Engineer: The target is a glyoxalase from Actinomycetes: MGLKLTEVCIDAADIHALASWWSTVLGWPAEDTEDGDVLLRTPEGQGPNWLFLAVPEGKAVKNRIHFDFTPDDQQAEVDRMLGLGARRVDVGQTEQDSWVVLADPEGNEFCILAAQG

The starting antibody Fv is: VH: DVQLQESGPSLVKPSQTLSLTCSVTGDSDKVELWSWIRKFPGNRLEYMGYVGYGGYTLYNPSLKSRISITRDTSKNQYYLDLNSVTTEDTATYYCANQHYDYWGQGTLVTVSA VL: DIVLTQSPATLSVTPGNSVSLSCRASQSVGSIFHWYQQKSHESPRLLIKYASTLESGIPSRFRGRGRGTRFRLSINSVETEDFGMYFCQQILGQLITFGGGTKLEIK

How does it sit?

Analyst: The structures and binding effects, however believable, are computed rather than measured. Numbering is sequential along each chain. HC and LC mark the binder's heavy and light chains, and unmarked residues are the target's.

HC Leu33 and HC Tyr56 lie against the helix carrying Asp79. In the following loop, HC Glu32 forms a salt bridge with Arg88, and HC His99 meets Gly85 and Arg87. On another helix, LC Ser31 hydrogen-bonds to Ala17, Ser20 and Trp21, while LC Ile32 nestles among Trp21, Thr24 and nearby Leu84.

Engineer: Can I order HC Y56T without worrying about losing binding?

Analyst: Yes, binding is predicted to improve. Threonine keeps the tyrosine's contacts with Ala76 and Asp79, and adds side-chain and backbone hydrogen bonds to Asp79. Its hydroxyl, much nearer the backbone, seems better placed for that carboxylate. This becomes the baseline.

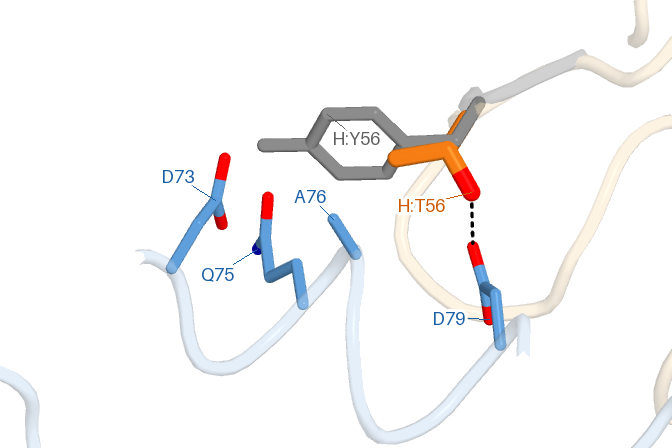
HC Y56T, with the old side chain gray, the new one orange, and target Gln75, Ala76 and Asp79 blue. Here and below, any dashes link polar atoms that lie close in one sampled model; only those that persist from model to model count as bonds in the text.

Engineer: If HC G55F and LC G30H were the only differences from the baseline, would binding remain the same?

Analyst: No, it is expected to decrease, so both glycines stay. Neither ring finds a substantial contact, and LC Ser31 loses its hydrogen bonds to Ala17, Ser20 and Trp21. The adjacent histidine may unsettle it, though this round cannot separate the mutations.

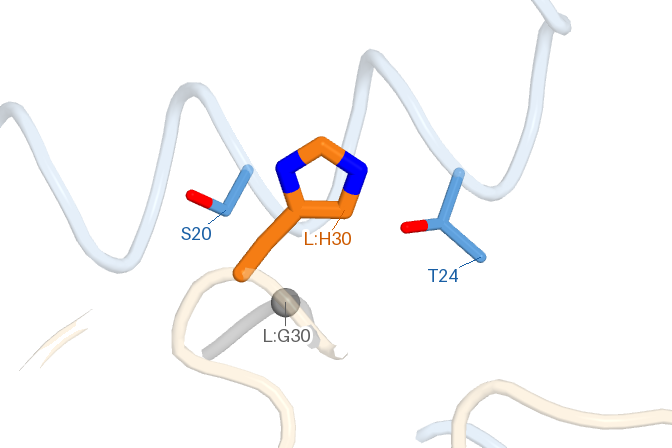
LC G30H beside target Ser20 and Thr24.

Engineer: After HC Y50D/T56D and LC G30D/S52D, how well does this binder bind?

Analyst: Far less well, by prediction, and the baseline stands. No reliable pose emerges, so the new contacts are unknown. Repulsion is plausible, since the aspartates replace residues near acidic Asp79 and Asp14, including the threonine that donates a hydrogen bond to Asp79.

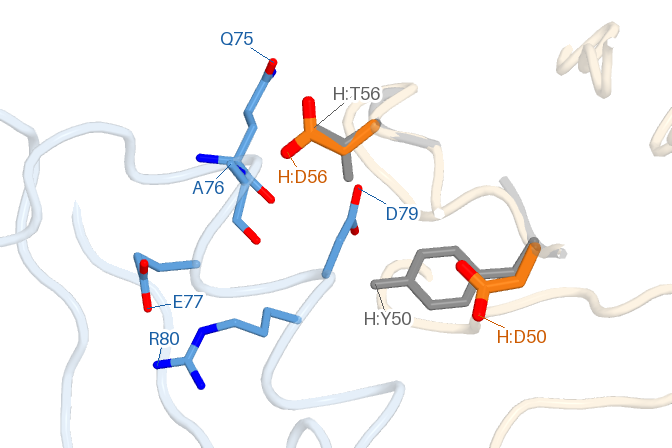
HC Y50D/T56D laid onto the earlier pose, near target Ala76, Asp79 and Arg80.

Engineer: Verdict on HC E32D/W34V?

Analyst: Beneficial, as modelled, and both carry forward. The shorter acid keeps the Arg88 salt bridge, while neither tryptophan nor valine steadily touches the target. HC Tyr50 gains packing with Asp79, and HC His99 bonds to the Ala86 backbone, suggesting an indirect benefit as the loops resettle.

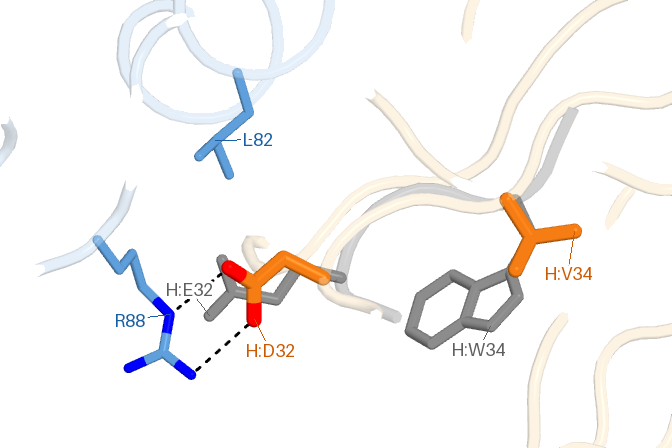
HC E32D/W34V with target Leu82 and Arg88.

Engineer: Evaluate HC H99I against the baseline.

Analyst: It is predicted to roughly match it, and is not adopted here. Isoleucine still meets Gly85 but gives up histidine's hydrogen bonds to Ala86 and Arg87. A new bond from HC Asp32 to the Arg88 backbone may compensate.

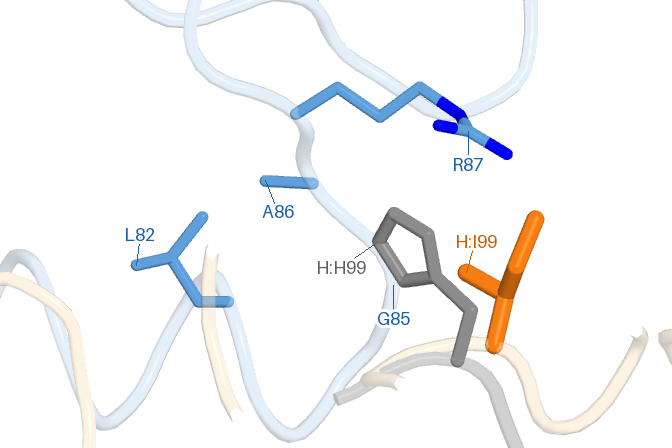
HC H99I near target Gly85, Ala86 and Arg87.

Engineer: How would binding shift if the binder took on LC I32R?

Analyst: It is predicted to weaken sharply, so isoleucine stays. Arginine reaches Trp21 and bonds to the Leu84 backbone, but packing with Thr24 and Leu84 disappears, as do LC Ser31's bonds to Ala17 and Ser20. A long, charged side chain apparently fits this largely nonpolar patch poorly.

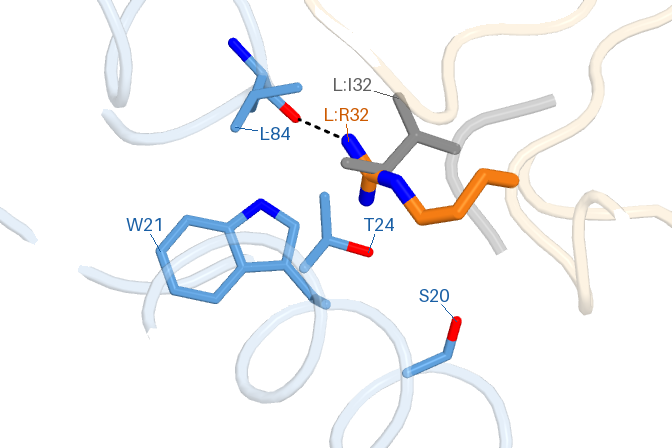
LC I32R among target Ser20, Trp21, Thr24 and Leu84.

Engineer: Can I order HC Y50M/Y53F with LC S31N/I32T without losing binding?

Analyst: No, computed binding drops steeply, and none is kept. The pose shifts, and both LC residues abandon the Trp21 helix for the vicinity of Pro105. HC Met50 only grazes Asp79, where tyrosine packs, and HC Phe53 trades Arg88 for Gln75. Losing the LC anchor is a likely cause, but no mutation is isolated.

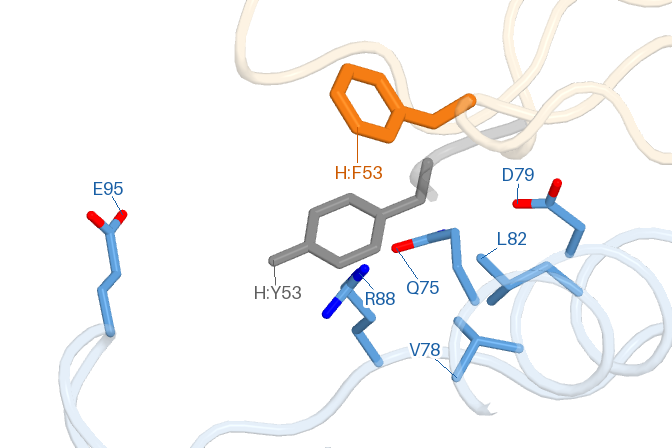
HC Y53F with target Gln75, Asp79 and Arg88.

Engineer: With only HC G54L and LC I91S changed, would binding stay the same?

Analyst: No, modelled binding decreases, leaving the baseline unchanged. Leucine keeps glycine's backbone bond to Asp79 and adds packing with Gln75 and Val78, while the serine, like isoleucine, hardly reaches the target. However, HC Leu33 and HC Tyr50 come off Asp79, which may outweigh the gains.

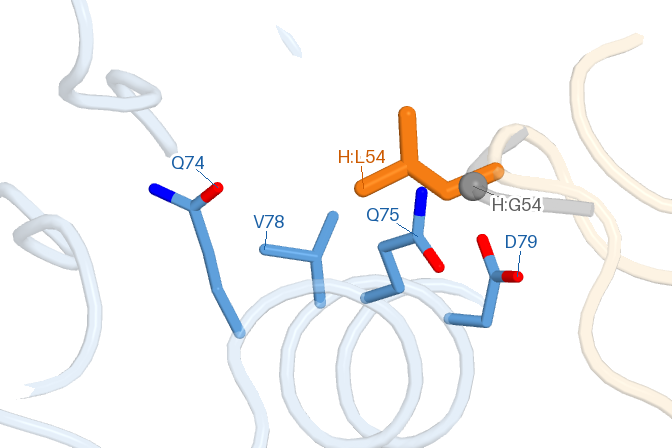
HC G54L near target Gln75, Val78 and Asp79.

Engineer: After LC I91S/L92D, how well does it bind?

Analyst: Better than before, the prediction says, making this the baseline. LC Asp92 packs against Thr24 and hydrogen-bonds to it, where leucine merely brushes it. A carboxylate plausibly suits that hydroxyl. LC Ser91 remains peripheral, and its appearance in both a loss and a gain suggests that the accompanying mutation matters.

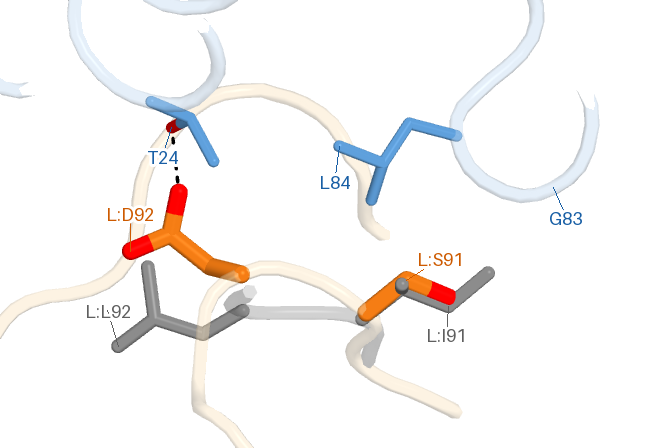
LC I91S/L92D with target Thr24, Gly83 and Leu84.

Engineer: Verdict on HC L58R/H99I with LC Q94Y/L95N?

Analyst: Predicted to be beneficial, and all join the baseline. LC Tyr94 rests against Arg80, a contact glutamine lacks and one that suits an aromatic ring. HC Ile99 exchanges histidine's contacts for packing with Leu84, and HC Gln98 picks up a bond to the Leu82 backbone. HC Arg58 skims Arg80, and LC Asn95 has no steady partner. HC H99I was neutral alone, so the gain probably depends on its new context.

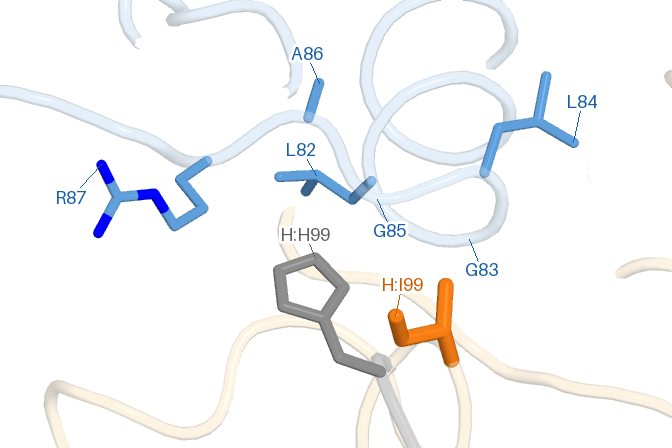
HC H99I beside target Leu82, Leu84, Gly85 and Ala86.

Engineer: Evaluate LC S52G/S91L against the baseline.

Analyst: It is expected to underperform and is set aside. Glycine removes the hydroxyl that bonds to Asp14, while leucine, like serine, makes only glancing contact. HC Gln98 also loses its bonds to Leu82 and Ala86, and HC Ile99 leaves Leu84. Either mutation could be responsible.

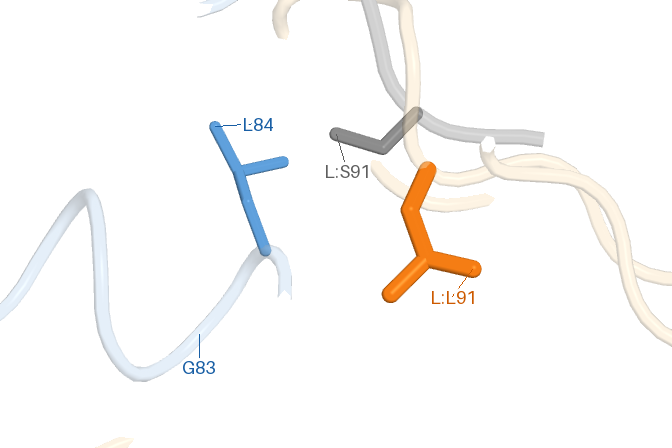
LC S91L near target Gly83 and Leu84.

Engineer: How would binding shift with HC Y53Q and LC G93E?

Analyst: It weakens greatly in the prediction, so neither is kept. Glutamine preserves tyrosine's contacts with Asp79 and Arg88, but glutamate loses glycine's backbone bond to Arg80 and forms no salt bridge in return. HC Leu33 and HC Tyr50 also leave Asp79. Glycine's flexibility, tyrosine's bulk or both may support the fit.

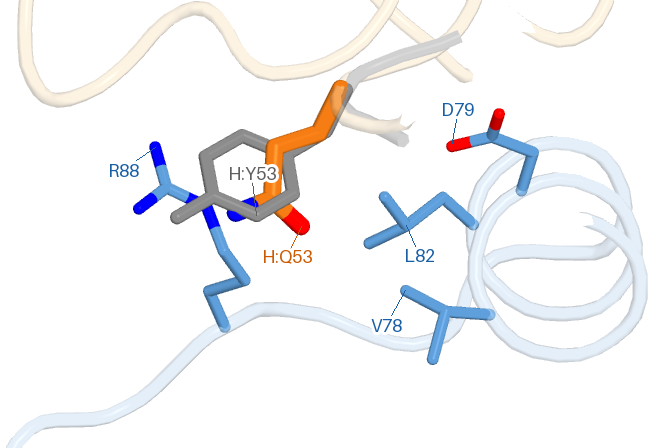
HC Y53Q with target Asp79, Leu82 and Arg88.

Engineer: Can I order HC G54S with LC G30P without sacrificing binding?

Analyst: Yes, predicted binding holds about steady, though the baseline stays. Serine keeps the backbone bond to Asp79, adds another through its hydroxyl and touches Gln75. Proline is as marginal at the interface as glycine. Lost bonds from LC Ser31 to Ala17 and LC Gly93 to Arg80 may cancel the gains.

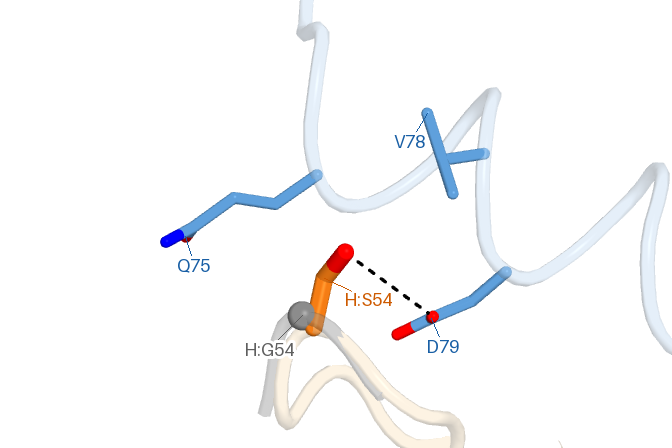
HC G54S beside target Gln75, Val78 and Asp79.

Engineer: If HC G52P were the only difference, would binding remain the same?

Analyst: No, it is computed to decrease, so glycine remains. Proline presses against Asp79, which glycine scarcely reaches, but HC Leu33 loses its hold on Asp79, Leu82 and Gly83. The rigid ring seems to gain its contact at the expense of more useful packing.

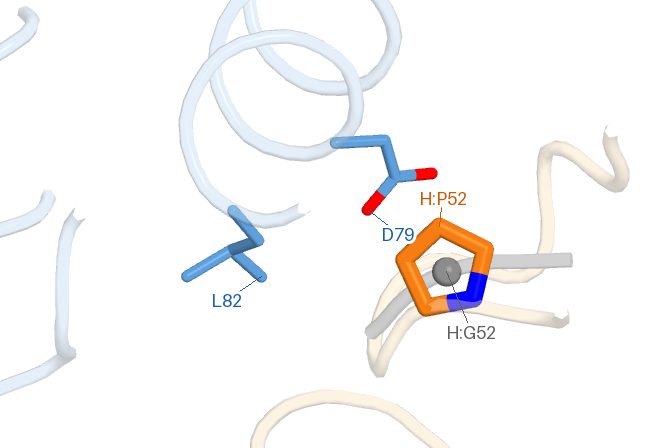
HC G52P near target Asp79 and Leu82.

Engineer: After HC G55L and LC I32Q, how well does it bind?

Analyst: About as well as before, as modelled, and neither carries forward. Leucine retains glycine's backbone bond to Asp79. Glutamine gives up Thr24 and Leu84 but lies against Ser20 and Trp21, bonding to the latter's backbone. An uncharged polar residue thus seems tolerable here, at least in this pairing.

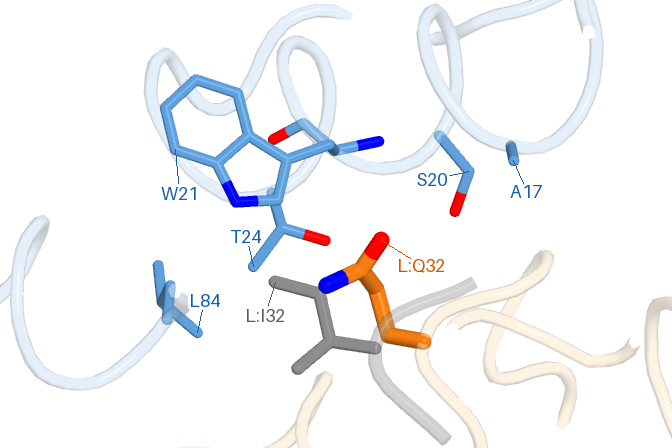
LC I32Q among target Ser20, Trp21, Thr24 and Leu84.

Engineer: Which design comes out best overall?

Analyst: The one with HC E32D/W34V/Y56T/L58R/H99I and LC I91S/L92D/Q94Y/L95N. It is predicted to bind far better than the start, with a confidently modelled interface: VH: DVQLQESGPSLVKPSQTLSLTCSVTGDSDKVDLVSWIRKFPGNRLEYMGYVGYGGTTRYNPSLKSRISITRDTSKNQYYLDLNSVTTEDTATYYCANQIYDYWGQGTLVTVSA VL: DIVLTQSPATLSVTPGNSVSLSCRASQSVGSIFHWYQQKSHESPRLLIKYASTLESGIPSRFRGRGRGTRFRLSINSVETEDFGMYFCQQSDGYNITFGGGTKLEIK

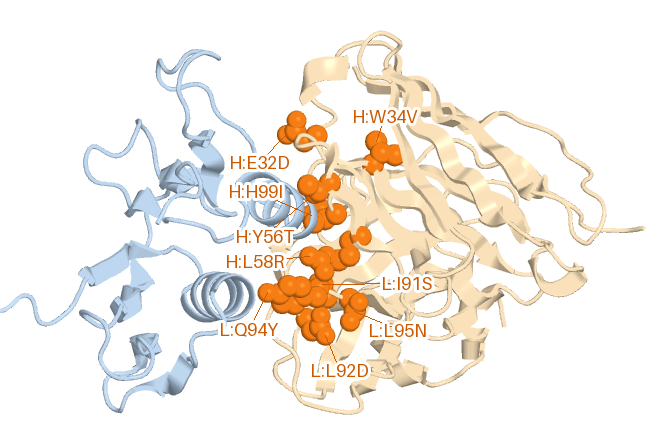
The final complex, with the target pale blue, the binder pale orange, and side chains that differ from the start as orange spheres.

Engineer: What does this target want from a binder?

Analyst: The predictions favor surrounding Asp79 with hydrogen bonds, from the backbone of HC Tyr53 through HC Thr56 and from that threonine's hydroxyl, with HC Leu33 and HC Tyr50 packed alongside. Nearby, they favor an acid at HC 32 for Arg88, polar HC Gln98 for the target backbone and, in combination, nonpolar HC Ile99 for Leu84 and aromatic LC Tyr94 for Arg80.

On the other helix, they favor small, hydrogen-bonding LC Ser31, an uncharged residue such as LC Ile32 against Trp21, and LC Asp92 near Thr24. LC Ser52 and LC Arg67 supply polar partners for target Asp14 and Asp32.

They disfavor arginine at LC 32 and proline at HC 52. With less certainty, because those mutations come in groups, they also discourage acids facing Asp79 or Asp14, replacing HC Tyr53 or LC Gly93, and added bulk that dislodges HC Leu33 or LC Ser31.